# A Three-Helix Minibinder Against an MD-2-Related Lipid-Recognition Protein: Substitutions at the Interface

## The surface being covered

The binder lies across a mostly greasy patch of its target, built from loops, a short piece of strand and the start of a helix. The target is MD-2-related lipid-recognition domain-containing protein from Mesorhabditis, and the sequence used here may be one domain of it.

Target sequence: MRLQILFSVFTLGYACDLTKEKNWPNGTFSAFHWWQCGGTTTYFSAKTLDLKGQSAYPIHLTEPLIVETEWETKAEFSKGTIATITLWSYGGVLGCQWSEVPTLGLLSRLDACSHGVPCPIPSGKQITRITLDFSNFGSVIRLLKDNTPYQLQYELKDESTGESSCMLSQARAFTK

The binder is a 63-residue minibinder made of three helices.

Starting binder sequence: QKFLSLEEFAKKMLERYKEEKKAKAAGKPYNFKEATKDLLGPKPDPKKLVKYAEAFYKLLEKQ

Predicted structure:
């Protein structure tokens, strides 16, 4: 119980109370939220699947995650495609805010074709399943807050064809 | 080529993380990647780099 009267109203950004669904960003308590952040590829839909190919939410960052997307590529994503993942966590002592999770380069410029992208991806409109595998970061994942919102930026770049994609997403995730 | 111990790395990373928080609270820019890029010595293989990350997050968890 908070006994602070007038001054608690003026301490904006104090605690982030994620026991209340309304404090979760963009409906992420109940559903996957995504949007396009750039690139030449156009996204039309995205959903999260478990390893059996069934719809799955909330997600588990300690396991491989399948994102099925309907998208249109203007050029091929070839065997030289690079994947870069950026993560943010939500919460903190200064209120509900996004904070980048420093990954120390472990999730930057990965060989996409050996990290869950079914290369080659031809040009055109298609449905593709991309597996996000955090095994190289898995022990750090277990040290992150459990059952909270996470934001993920997933970037693909093929320097040889010029194709690129950028999706931002937010989801309720388990890290334990 | 500076080789920090896991403890020294974690403490310095925490200092930079706190500096970023203070800058954000003051409405000032802070480039965390630039402020921390020289804390890693010769880049070790991914397994060793994960140990550095673990040490930082374990220390951060205690805050």
């Amino acid at each position: 119980m908070r006994l602070q009267i007038l001054f608690s109203v003026f301490t904006l950004g104090y605690a982030c109370d994620l026991t209340k669904e309304k404090n979760w960003p963009n409906g992420t308590f109940s559903a996957f939220h995504w949007w396009q952040c750039g690139g030449t590829t156009t996204y039309f839909s995205a959903k999260t699947l478990d390893l059996k190919g069934q719809s799955a939410y909330p997600i588990h960052l300690t396991e491989p995650l399948i994102v099925e997307t309907e998208w249109e590529t203007k050029a091929e994503f070839s065997k030289g495609t690079i994947a870069t993942i950026t993560l943010w966590s939500y919460g903190g002592v200064l209120g509900c805010q996004w904070s980048e999770v420093p990954t120390l380069g472990l999730l930057s410029r990965l060989d996409a074709c050996s990290h869950g992208v079914p290369c080659p991806i031809p040009s055109g409109k298609q449905i593709t399943r991309i597996t996000l595998d955090f095994s190289n970061f898995g022990s750090v994942i277990r040290l992150l807050k459990d059952n909270t919102p996470y934001q993920l930026q997933y970037e693909l770049k093929d320097e040889s064809t010029g194709e690129s994609s950028c999706m931002l997403s937010q989801a309720r995730a388990f890290t334990k | 080529q500076k080789f920090l111990s896991l403890e020294e790395f974690a403490k310095k990373m925490l200092e930079r993380y706190k500096e970023e928080k203070k800058a954000k609270a003051a409405g000032k820019p802070y480039n965390f990647k630039e402020a921390t890029k020289d804390l890693l010595g010769p880049k070790p293989d991914p397994k060793k780099l994960v140990k550095y990350a673990e040490a930082f997050y374990k220390l951060l968890e205690k805050q």

On the target, Pro102, Leu104 and Leu106 form a hydrophobic loop, with Val140 and Leu143 adding more nonpolar surface from the helix. Polar groups sit at the edges: Ser99, the backbone of Trp98, and Ser139. The starting binder meets the greasy part mainly with helix 3, through Leu49, Val50, Ala53, Phe56 and Tyr57. Helix 1 adds Phe9 against the target's Leu104, while Lys21 and Lys24 hydrogen-bond near Trp98 and Ser99. Helix 2 adds Phe32 against Pro102.

All structures and outcomes here are computed, not measured: they are what a structure prediction model expects, and real binding may differ. Each round applies its substitutions to the running best, which changes only when a variant comes out ahead.

## Leucine 40 to proline, with glutamate 54 to aspartate

Q: Binder Leu40, at the end of helix 2, has no steady contact with the target. Binder Glu54, on helix 3, hydrogen-bonds to the target's Ser139 and packs against its Leu143. What happens when Leu40 becomes proline and Glu54 becomes the shorter aspartate?

A: The pair comes out behind in the prediction, and the starting design remains the running best. Neither new side chain is placed with confidence, so no new contacts can be read. Proline often disturbs helices, which may matter at position 40, but this round cannot separate the two substitutions.

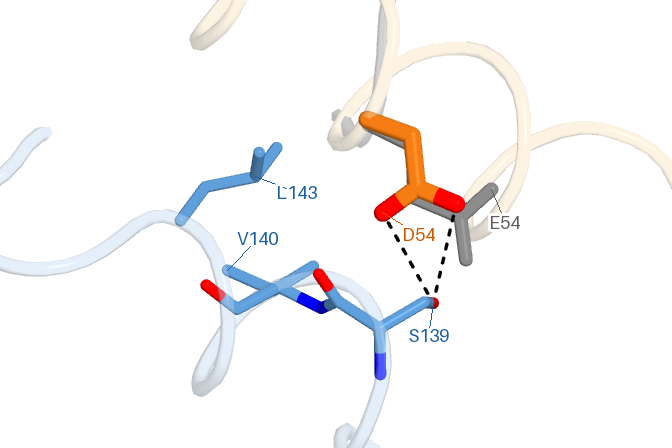
Glutamate 54 to aspartate in close-up, with the old side chain gray, the new one orange and the target's Ser139, Val140 and Leu143 blue. The close-ups each come from a single predicted structure, whose polar contacts are dashed; the text goes by what most predictions agree on, which may be fewer bonds.

## Lysine 43 to isoleucine

Q: Binder Lys43 sits in the loop between helices 2 and 3 and has no steady contact with the target. What does a nonpolar isoleucine do there?

A: It outperforms the running best in silico and replaces it. Ile43 does not touch the target either, but the modelled pose shifts. Binder Lys24 now hydrogen-bonds to the target's Ser99, Ala53 packs against Leu106 and Phe56 reaches Leu104. In exchange, Glu54 loses its hydrogen bond to Ser139 and its packing on Leu143, and Tyr57 loses Val101. The benefit appears indirect, and the contacts do not show how a loop residue brings it about.

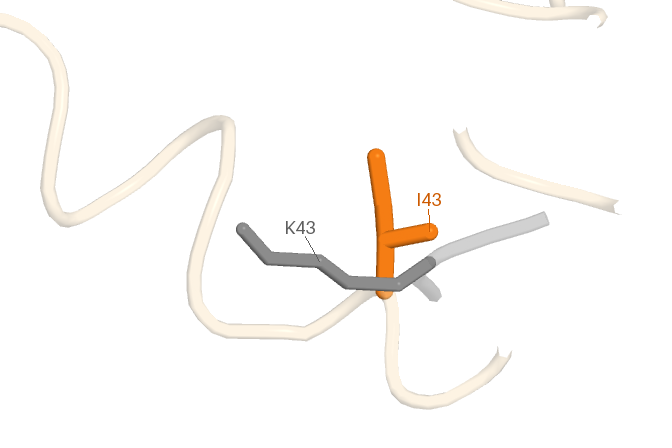
Lysine 43 to isoleucine, with no target residue close enough to be drawn.

## Glutamate 54 to aspartate

Q: In the running best, binder Glu54 makes only marginal contact with the target's Ser139. How does aspartate, with the same charge on a shorter side chain, fare here by itself?

A: The substitution is predicted to be beneficial, and it is carried forward. Asp54 hydrogen-bonds to and packs against the target's Ser139 and forms a salt bridge with Arg142, while binder Tyr57 gains packing on Leu104. A likely reason is that the shorter acid suits this spot, where a hydroxyl and a positive charge are both in reach. The same substitution came out behind when paired with proline 40, which casts suspicion on the proline, although the background was different then.

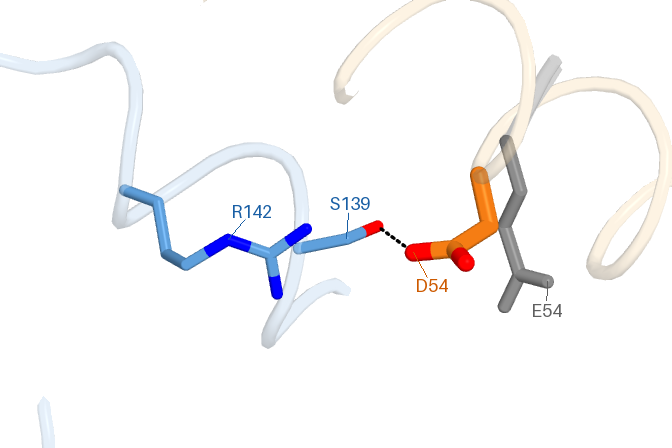
Glutamate 54 to aspartate, shown with the target's Ser139 and Arg142.

## Phenylalanine 56 to serine, with tyrosine 57 to methionine

Q: These neighbors sit on helix 3. Binder Phe56 packs against the target's Pro102 and Leu104. Binder Tyr57 packs against Leu104, Ser139, Val140 and Leu143, and its side chain hydrogen-bonds to the backbone of Pro102. What follows if they become serine and methionine?

A: The double variant is predicted to be strongly damaging, and the running best stays. Neither new residue has a confident placement. The pair removes two aromatic rings from a greasy surface, a plausible cause, but the round does not say which loss matters more.

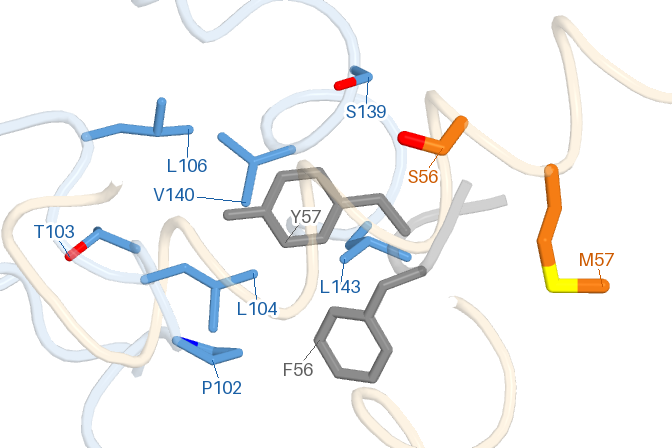
Phenylalanine 56 to serine and tyrosine 57 to methionine, laid onto the earlier design's pose, with the target's Pro102, Leu104, Ser139, Val140 and Leu143 among the residues drawn.

## Tyrosine 57 to valine

Q: Now binder Tyr57 changes alone, from the same set of contacts around the target's Pro102, Leu104, Ser139, Val140 and Leu143. Can the small, nonpolar valine take over?

A: By the model, this variant is much less likely to bind, and it is set aside. Val57 is not confidently placed. Valine is nonpolar, but it is far smaller than tyrosine and has no hydroxyl for a hydrogen bond, so it probably cannot replace either part of tyrosine's role.

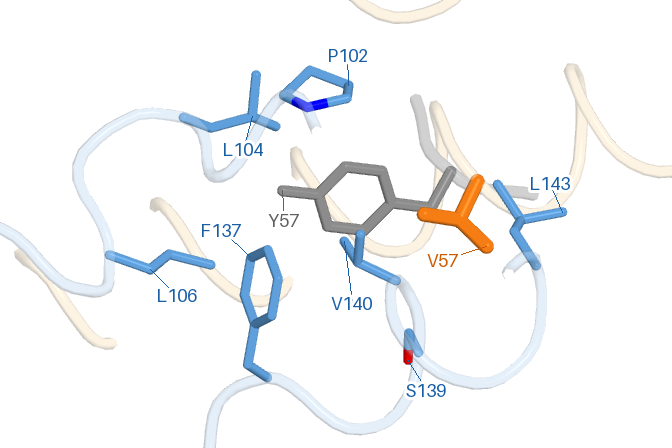
Tyrosine 57 to valine, with the target's Pro102, Leu104, Ser139, Val140 and Leu143 among the residues drawn.

## Leucine 49 to glycine, with leucine 60 to lysine

Q: Both leucines are on helix 3. Binder Leu49 packs against the target's Leu106, and binder Leu60 packs against Leu143. What if the first loses its side chain and the second becomes a charged lysine?

A: The variant falls far behind in the prediction, so the running best is unchanged. Neither position is modelled with confidence. Two hydrophobic side chains are lost from nonpolar contacts, which probably hurts, but their shares cannot be divided here.

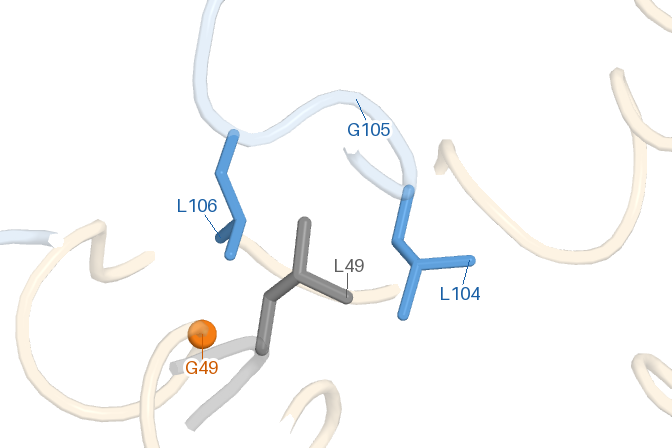
Leucine 49 to glycine, shown with the target's Leu104, Gly105 and Leu106.

## Lysine 58 to glutamine

Q: Binder Lys58, on helix 3, just grazes the target's Arg142. Does it matter if this positive side chain becomes a neutral, polar glutamine?

A: The substitution is predicted to be neutral, and the running best is kept. Gln58 makes the same marginal contact with Arg142. With so little contact before or after, there is little for the change to gain or lose.

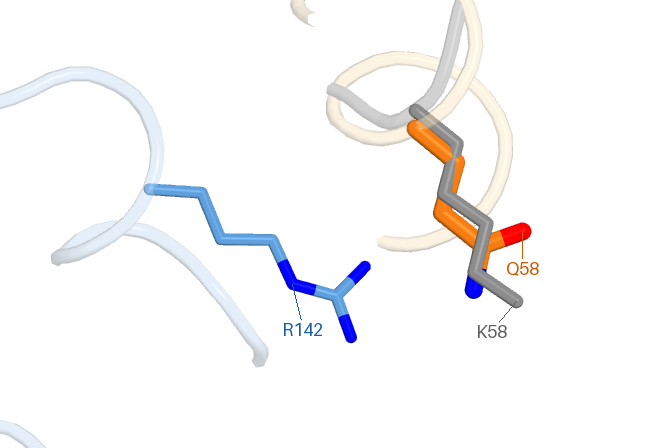
Lysine 58 to glutamine, shown with the target's Arg142.

## Leucine 49 to isoleucine

Q: Binder Leu49 packs against the target's Leu106. Isoleucine has the same number of atoms and is just as greasy, but it branches closer to the backbone. Is it an equal exchange?

A: It is predicted to be highly deleterious, and the running best stands. Ile49 still packs against Leu106, and binder Phe32 is now seen against Pro102. However, binder Glu61 loses a salt bridge with the target's Arg142, and binder Lys58 now sits near that arginine, like charge beside like. These changes at the edge do not clearly explain so large a drop. The different shape of the side chain may contribute, but that is a guess.

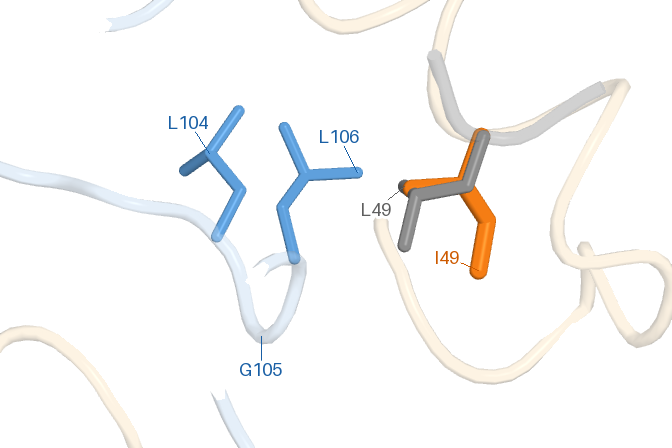
Leucine 49 to isoleucine, shown with the target's Leu104, Gly105 and Leu106.

## Phenylalanine 56 to leucine

Q: Binder Phe56 packs against the target's Pro102 and Leu104. Would leucine, nonpolar but not aromatic, serve as well?

A: It underperforms in silico by a wide margin and is not carried forward. Leu56 has no confident placement. Since leucine is still hydrophobic, greasiness alone seems not to be enough; the larger aromatic ring is probably part of what this position offers.

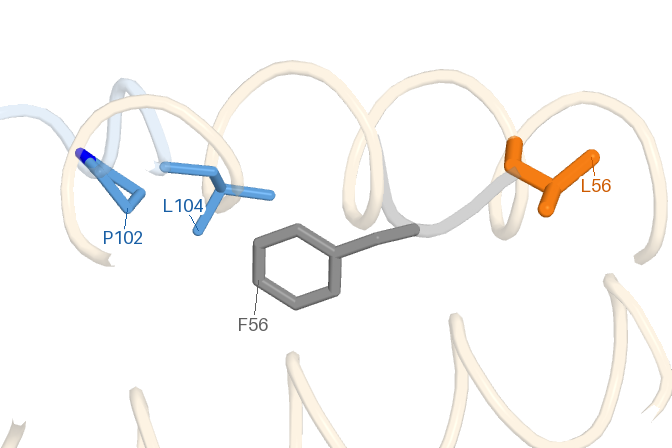
Phenylalanine 56 to leucine, laid onto the earlier design's pose, with the target's Pro102 and Leu104.

## Leucine 49 to threonine

Q: Back at binder position 49, against the target's Leu106, what does threonine do, being smaller and carrying a hydroxyl?

A: The model makes this variant far less likely to bind, and the running best remains. Thr49 is not placed with confidence. Its smaller, more polar side chain is probably a poor partner for a leucine.

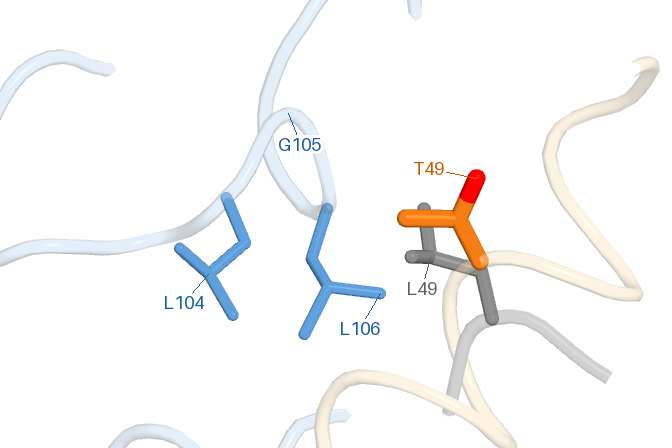
Leucine 49 to threonine, shown with the target's Leu104, Gly105 and Leu106.

## Phenylalanine 56 to methionine

Q: Methionine is long, flexible and nonpolar. Can it stand in for binder Phe56 against the target's Pro102 and Leu104?

A: It comes out far behind in the prediction, and the running best holds. Met56 cannot be placed confidently. As with leucine, a nonpolar side chain without a ring does not appear to substitute for phenylalanine here.

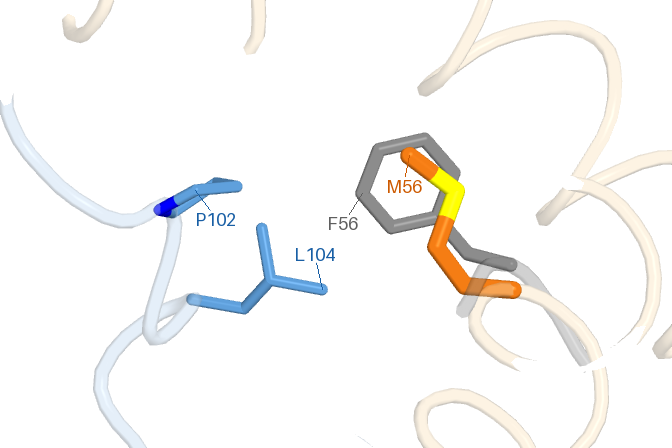
Phenylalanine 56 to methionine, laid onto the earlier design's pose, with the target's Pro102 and Leu104.

## Methionine 13 to glutamate, with leucine 49 to phenylalanine

Q: Binder Met13, on helix 1, packs against the target's Leu104, while Leu49 packs against Leu106. What if the first gains a negative charge and the second a bulky ring?

A: Together they are predicted to be severely damaging, and neither is kept. Both new side chains lack a confident placement. A charge facing a leucine is unfavorable, and phenylalanine may be too large for position 49, but the round tests these ideas only as a pair.

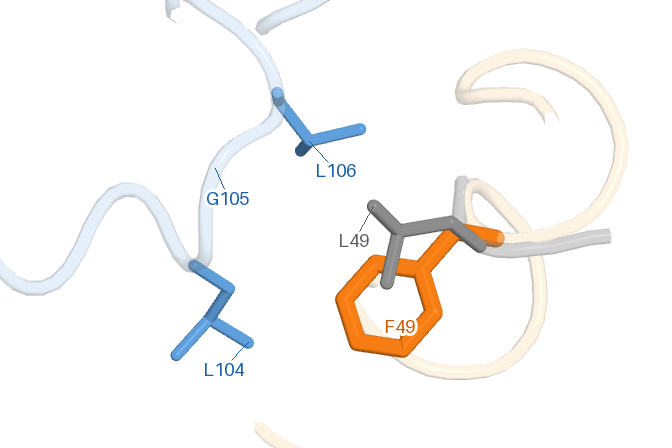
Leucine 49 to phenylalanine, laid onto the earlier design's pose, with the target's Leu104, Gly105 and Leu106.

## Tyrosine 57 to methionine

Q: Methionine at binder position 57 was tried earlier beside serine 56. How does it do alone, in place of a tyrosine that packs against the target's Leu104, Ser139, Val140 and Leu143 and hydrogen-bonds to the backbone of Pro102?

A: Alone, it is still predicted to be strongly deleterious, and the running best stays. Met57 has no confident placement. So this substitution is enough for a large predicted loss without any change at position 56. Methionine has neither the ring nor the hydroxyl, which is the likely difficulty.

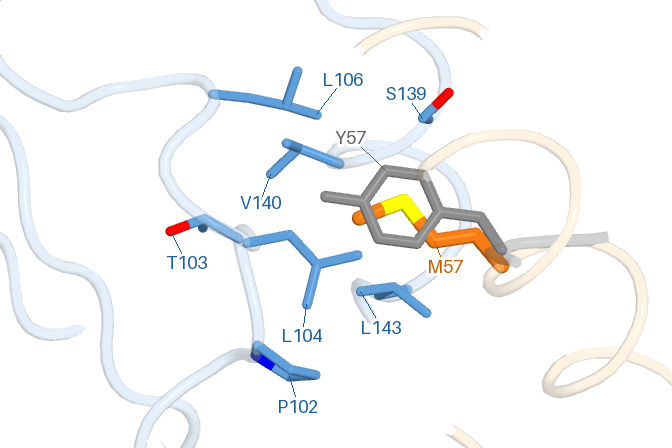
Tyrosine 57 to methionine, with the target's Pro102, Leu104, Ser139, Val140 and Leu143 among the residues drawn.

## Alanine 53 to glutamate, with phenylalanine 56 to tryptophan

Q: Binder Ala53 packs against the target's Leu106, and Phe56 against Pro102 and Leu104. What if the small alanine becomes a charged glutamate while the phenylalanine becomes a larger aromatic?

A: The pair lands far behind the running best in the prediction and is dropped. Neither residue is confidently placed. Glutamate brings both bulk and charge to a nonpolar contact, and tryptophan may be oversized, but either could be responsible.

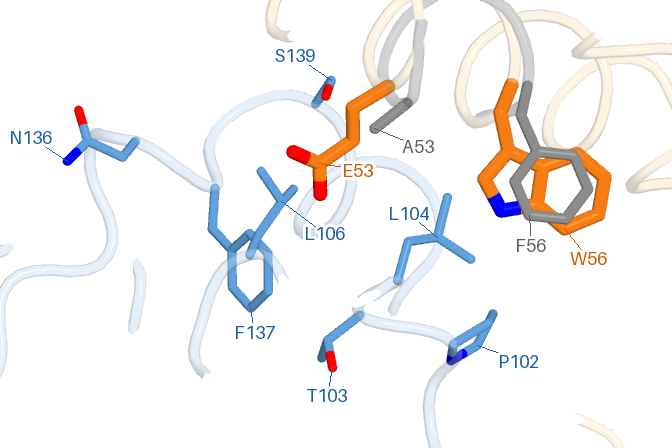
Alanine 53 to glutamate and phenylalanine 56 to tryptophan, laid onto the earlier design's pose, with the target's Pro102, Leu104 and Leu106 among the residues drawn.

## Tyrosine 57 to phenylalanine, with glutamate 61 to aspartate

Q: Phenylalanine keeps the ring of binder Tyr57 but drops its hydroxyl, which hydrogen-bonds to the backbone of the target's Pro102. Binder Glu61, further along helix 3, packs against and forms a salt bridge with Arg142, and becomes the shorter aspartate. What is the combined effect?

A: The double variant is predicted to be highly damaging, and the running best is unchanged. Phe57 still packs widely, on the target's Thr103, Leu104, Leu106, Ser139, Val140 and Leu143, and Asp61 keeps the salt bridge. The clearest loss is the hydrogen bond to Pro102, which makes the missing hydroxyl a reasonable suspect, though not a proven one.

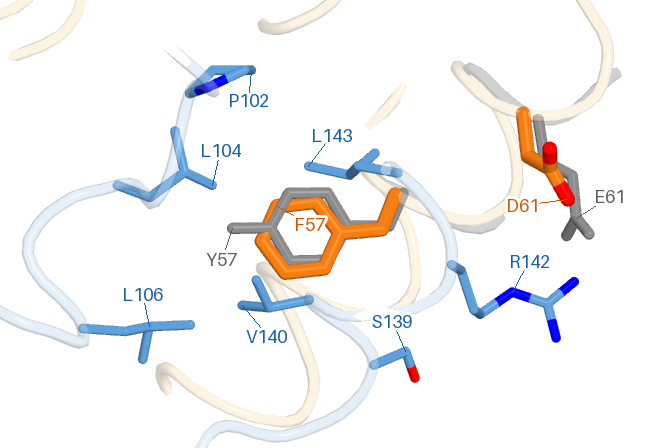
Tyrosine 57 to phenylalanine and glutamate 61 to aspartate, with the target's Pro102, Ser139, Val140, Arg142 and Leu143 among the residues drawn.

## Lysine 21 to phenylalanine

Q: Binder Lys21, on helix 1, now makes only slight contact with the target's Ser99. What does a large hydrophobic ring do in its place?

A: The variant comes out ahead in the prediction and becomes the running best. Phe21 packs against the target's Val93 and Leu94. Binder Lys24 and Ala25 also gain packing on Leu94, and Phe32 packs on Pro102. The probable reason is simple: a nonpolar ring suits these nonpolar neighbors better than a charged lysine.

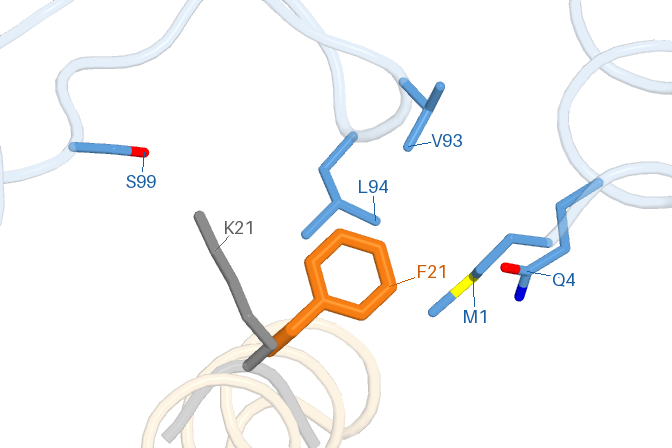
Lysine 21 to phenylalanine, with the target's Val93, Leu94 and Ser99 among the residues drawn.

## Proline 46 to tyrosine, with lysine 48 to leucine

Q: Binder Pro46 and Lys48 lie near the start of helix 3, and neither has a steady contact with the target. What changes when they become tyrosine and leucine?

A: The pair is predicted to be advantageous, and both substitutions enter the running best. Tyr46 packs against the target's Leu106, and its side chain hydrogen-bonds to that residue's backbone. Leu48 still has no steady target contact, and binder Val50 loses its packing on Leu106. The visible gains belong to Tyr46, which can offer both a ring and a hydroxyl, but the two were never tested apart.

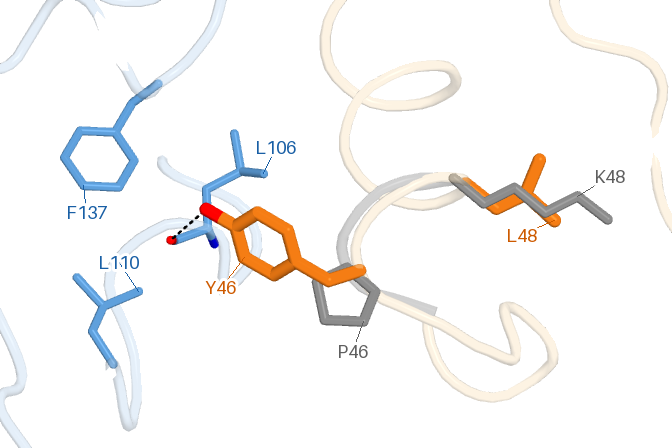
Proline 46 to tyrosine and lysine 48 to leucine, shown with the target's Leu106, Leu110 and Phe137.

## Phenylalanine 56 to alanine

Q: In this improved background, binder Phe56 still packs against the target's Pro102 and Leu104. What if it is cut back to alanine?

A: The substitution is predicted to be severely deleterious, and the running best stays. Ala56 is not confidently placed. Alanine is nonpolar but very small, so most of the surface that covered Pro102 and Leu104 is probably lost.

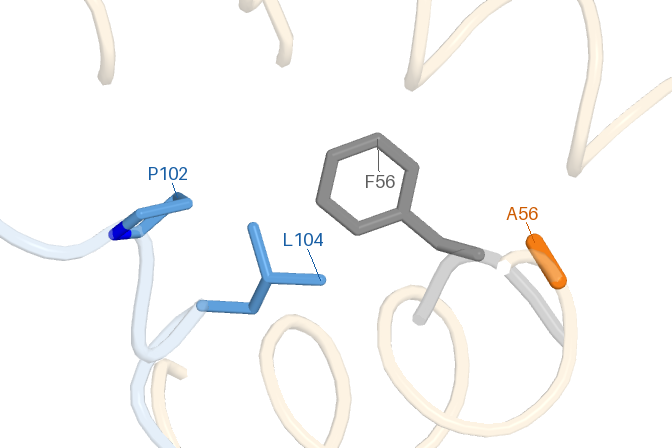
Phenylalanine 56 to alanine, laid onto the earlier design's pose, with the target's Pro102 and Leu104.

## Glutamate 61 to alanine

Q: Binder Glu61 packs against the target's Arg142 and forms a salt bridge with it. What does removing the charge with alanine cost?

A: The change is predicted to be tolerated, with no real difference from the running best, which keeps Glu61. Ala61 has no steady target contact. Meanwhile, binder Tyr46 gains packing on the target's Leu110 and Val50 on Leu106, which may offset the lost salt bridge. By the model, this charge pair is not essential.

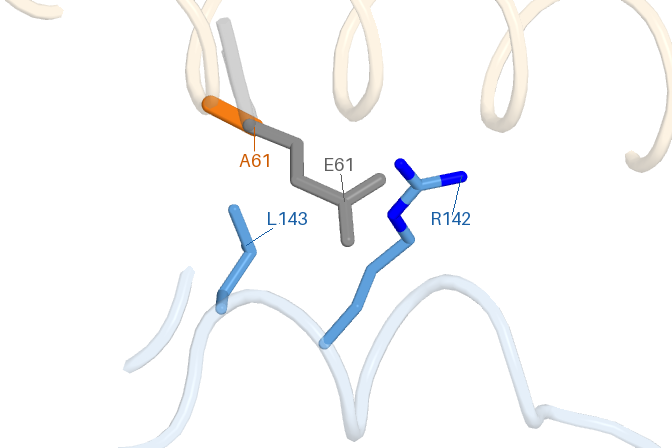
Glutamate 61 to alanine, shown with the target's Arg142 and Leu143.

## The overall best design

The overall best is the design carrying phenylalanine 21, isoleucine 43, aspartate 54, tyrosine 46 and leucine 48. It comes out far ahead of the starting design in the prediction, with a confidently modelled interface.

Final binder sequence: QKFLSLEEFAKKMLERYKEEFKAKAAGKPYNFKEATKDLLGPIPDYKLLVKYADAFYKLLEKQ

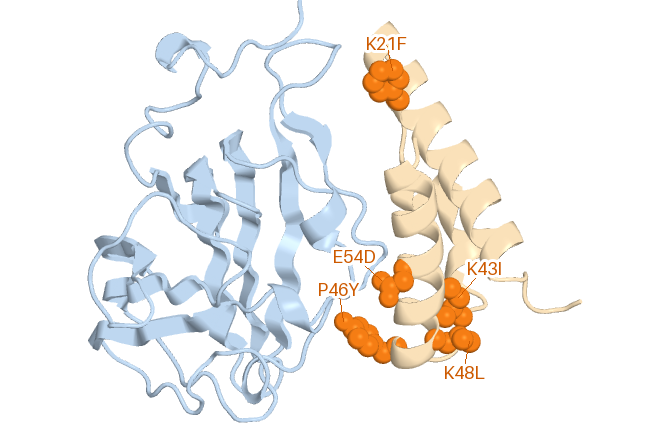
The whole final complex, with the target pale blue, the binder pale orange and the side chains that differ from the start as orange spheres.

## What this target wants from a binder

The predictions favor a helix that presents well-fitted hydrophobic side chains to the target's Pro102, Leu104 and Leu106, with polar groups placed at the rim. Position 56 needs phenylalanine: leucine, methionine and alanine each fail alone in the model, while serine and tryptophan fail only in pairs, so the case against those two is weaker. Position 57 favors tyrosine, whose ring and hydroxyl both have partners. Valine and methionine each fare badly alone; phenylalanine does too, but alongside another change.

Position 49 favors leucine. Isoleucine and threonine are each strongly disfavored alone, and glycine and phenylalanine in company. The isoleucine result warns that keeping a contact, and keeping the side chain greasy, does not guarantee a good prediction.

At the rim, aspartate 54 suits Ser139, and phenylalanine 21 suits Val93 and Leu94. Tyrosine 46 looks useful against Leu106, with its credit shared with leucine 48. Isoleucine 43 helps without touching the target, for reasons the contacts leave open. Positions 58 and 61 look more forgiving, since glutamine and alanine, respectively, change little there.

What to avoid, as far as the model can tell, is shrinking or reshaping the central side chains of helix 3. Charge at positions 13, 53 or 60 and proline at position 40 are also best treated with caution, although each was tried only together with another substitution.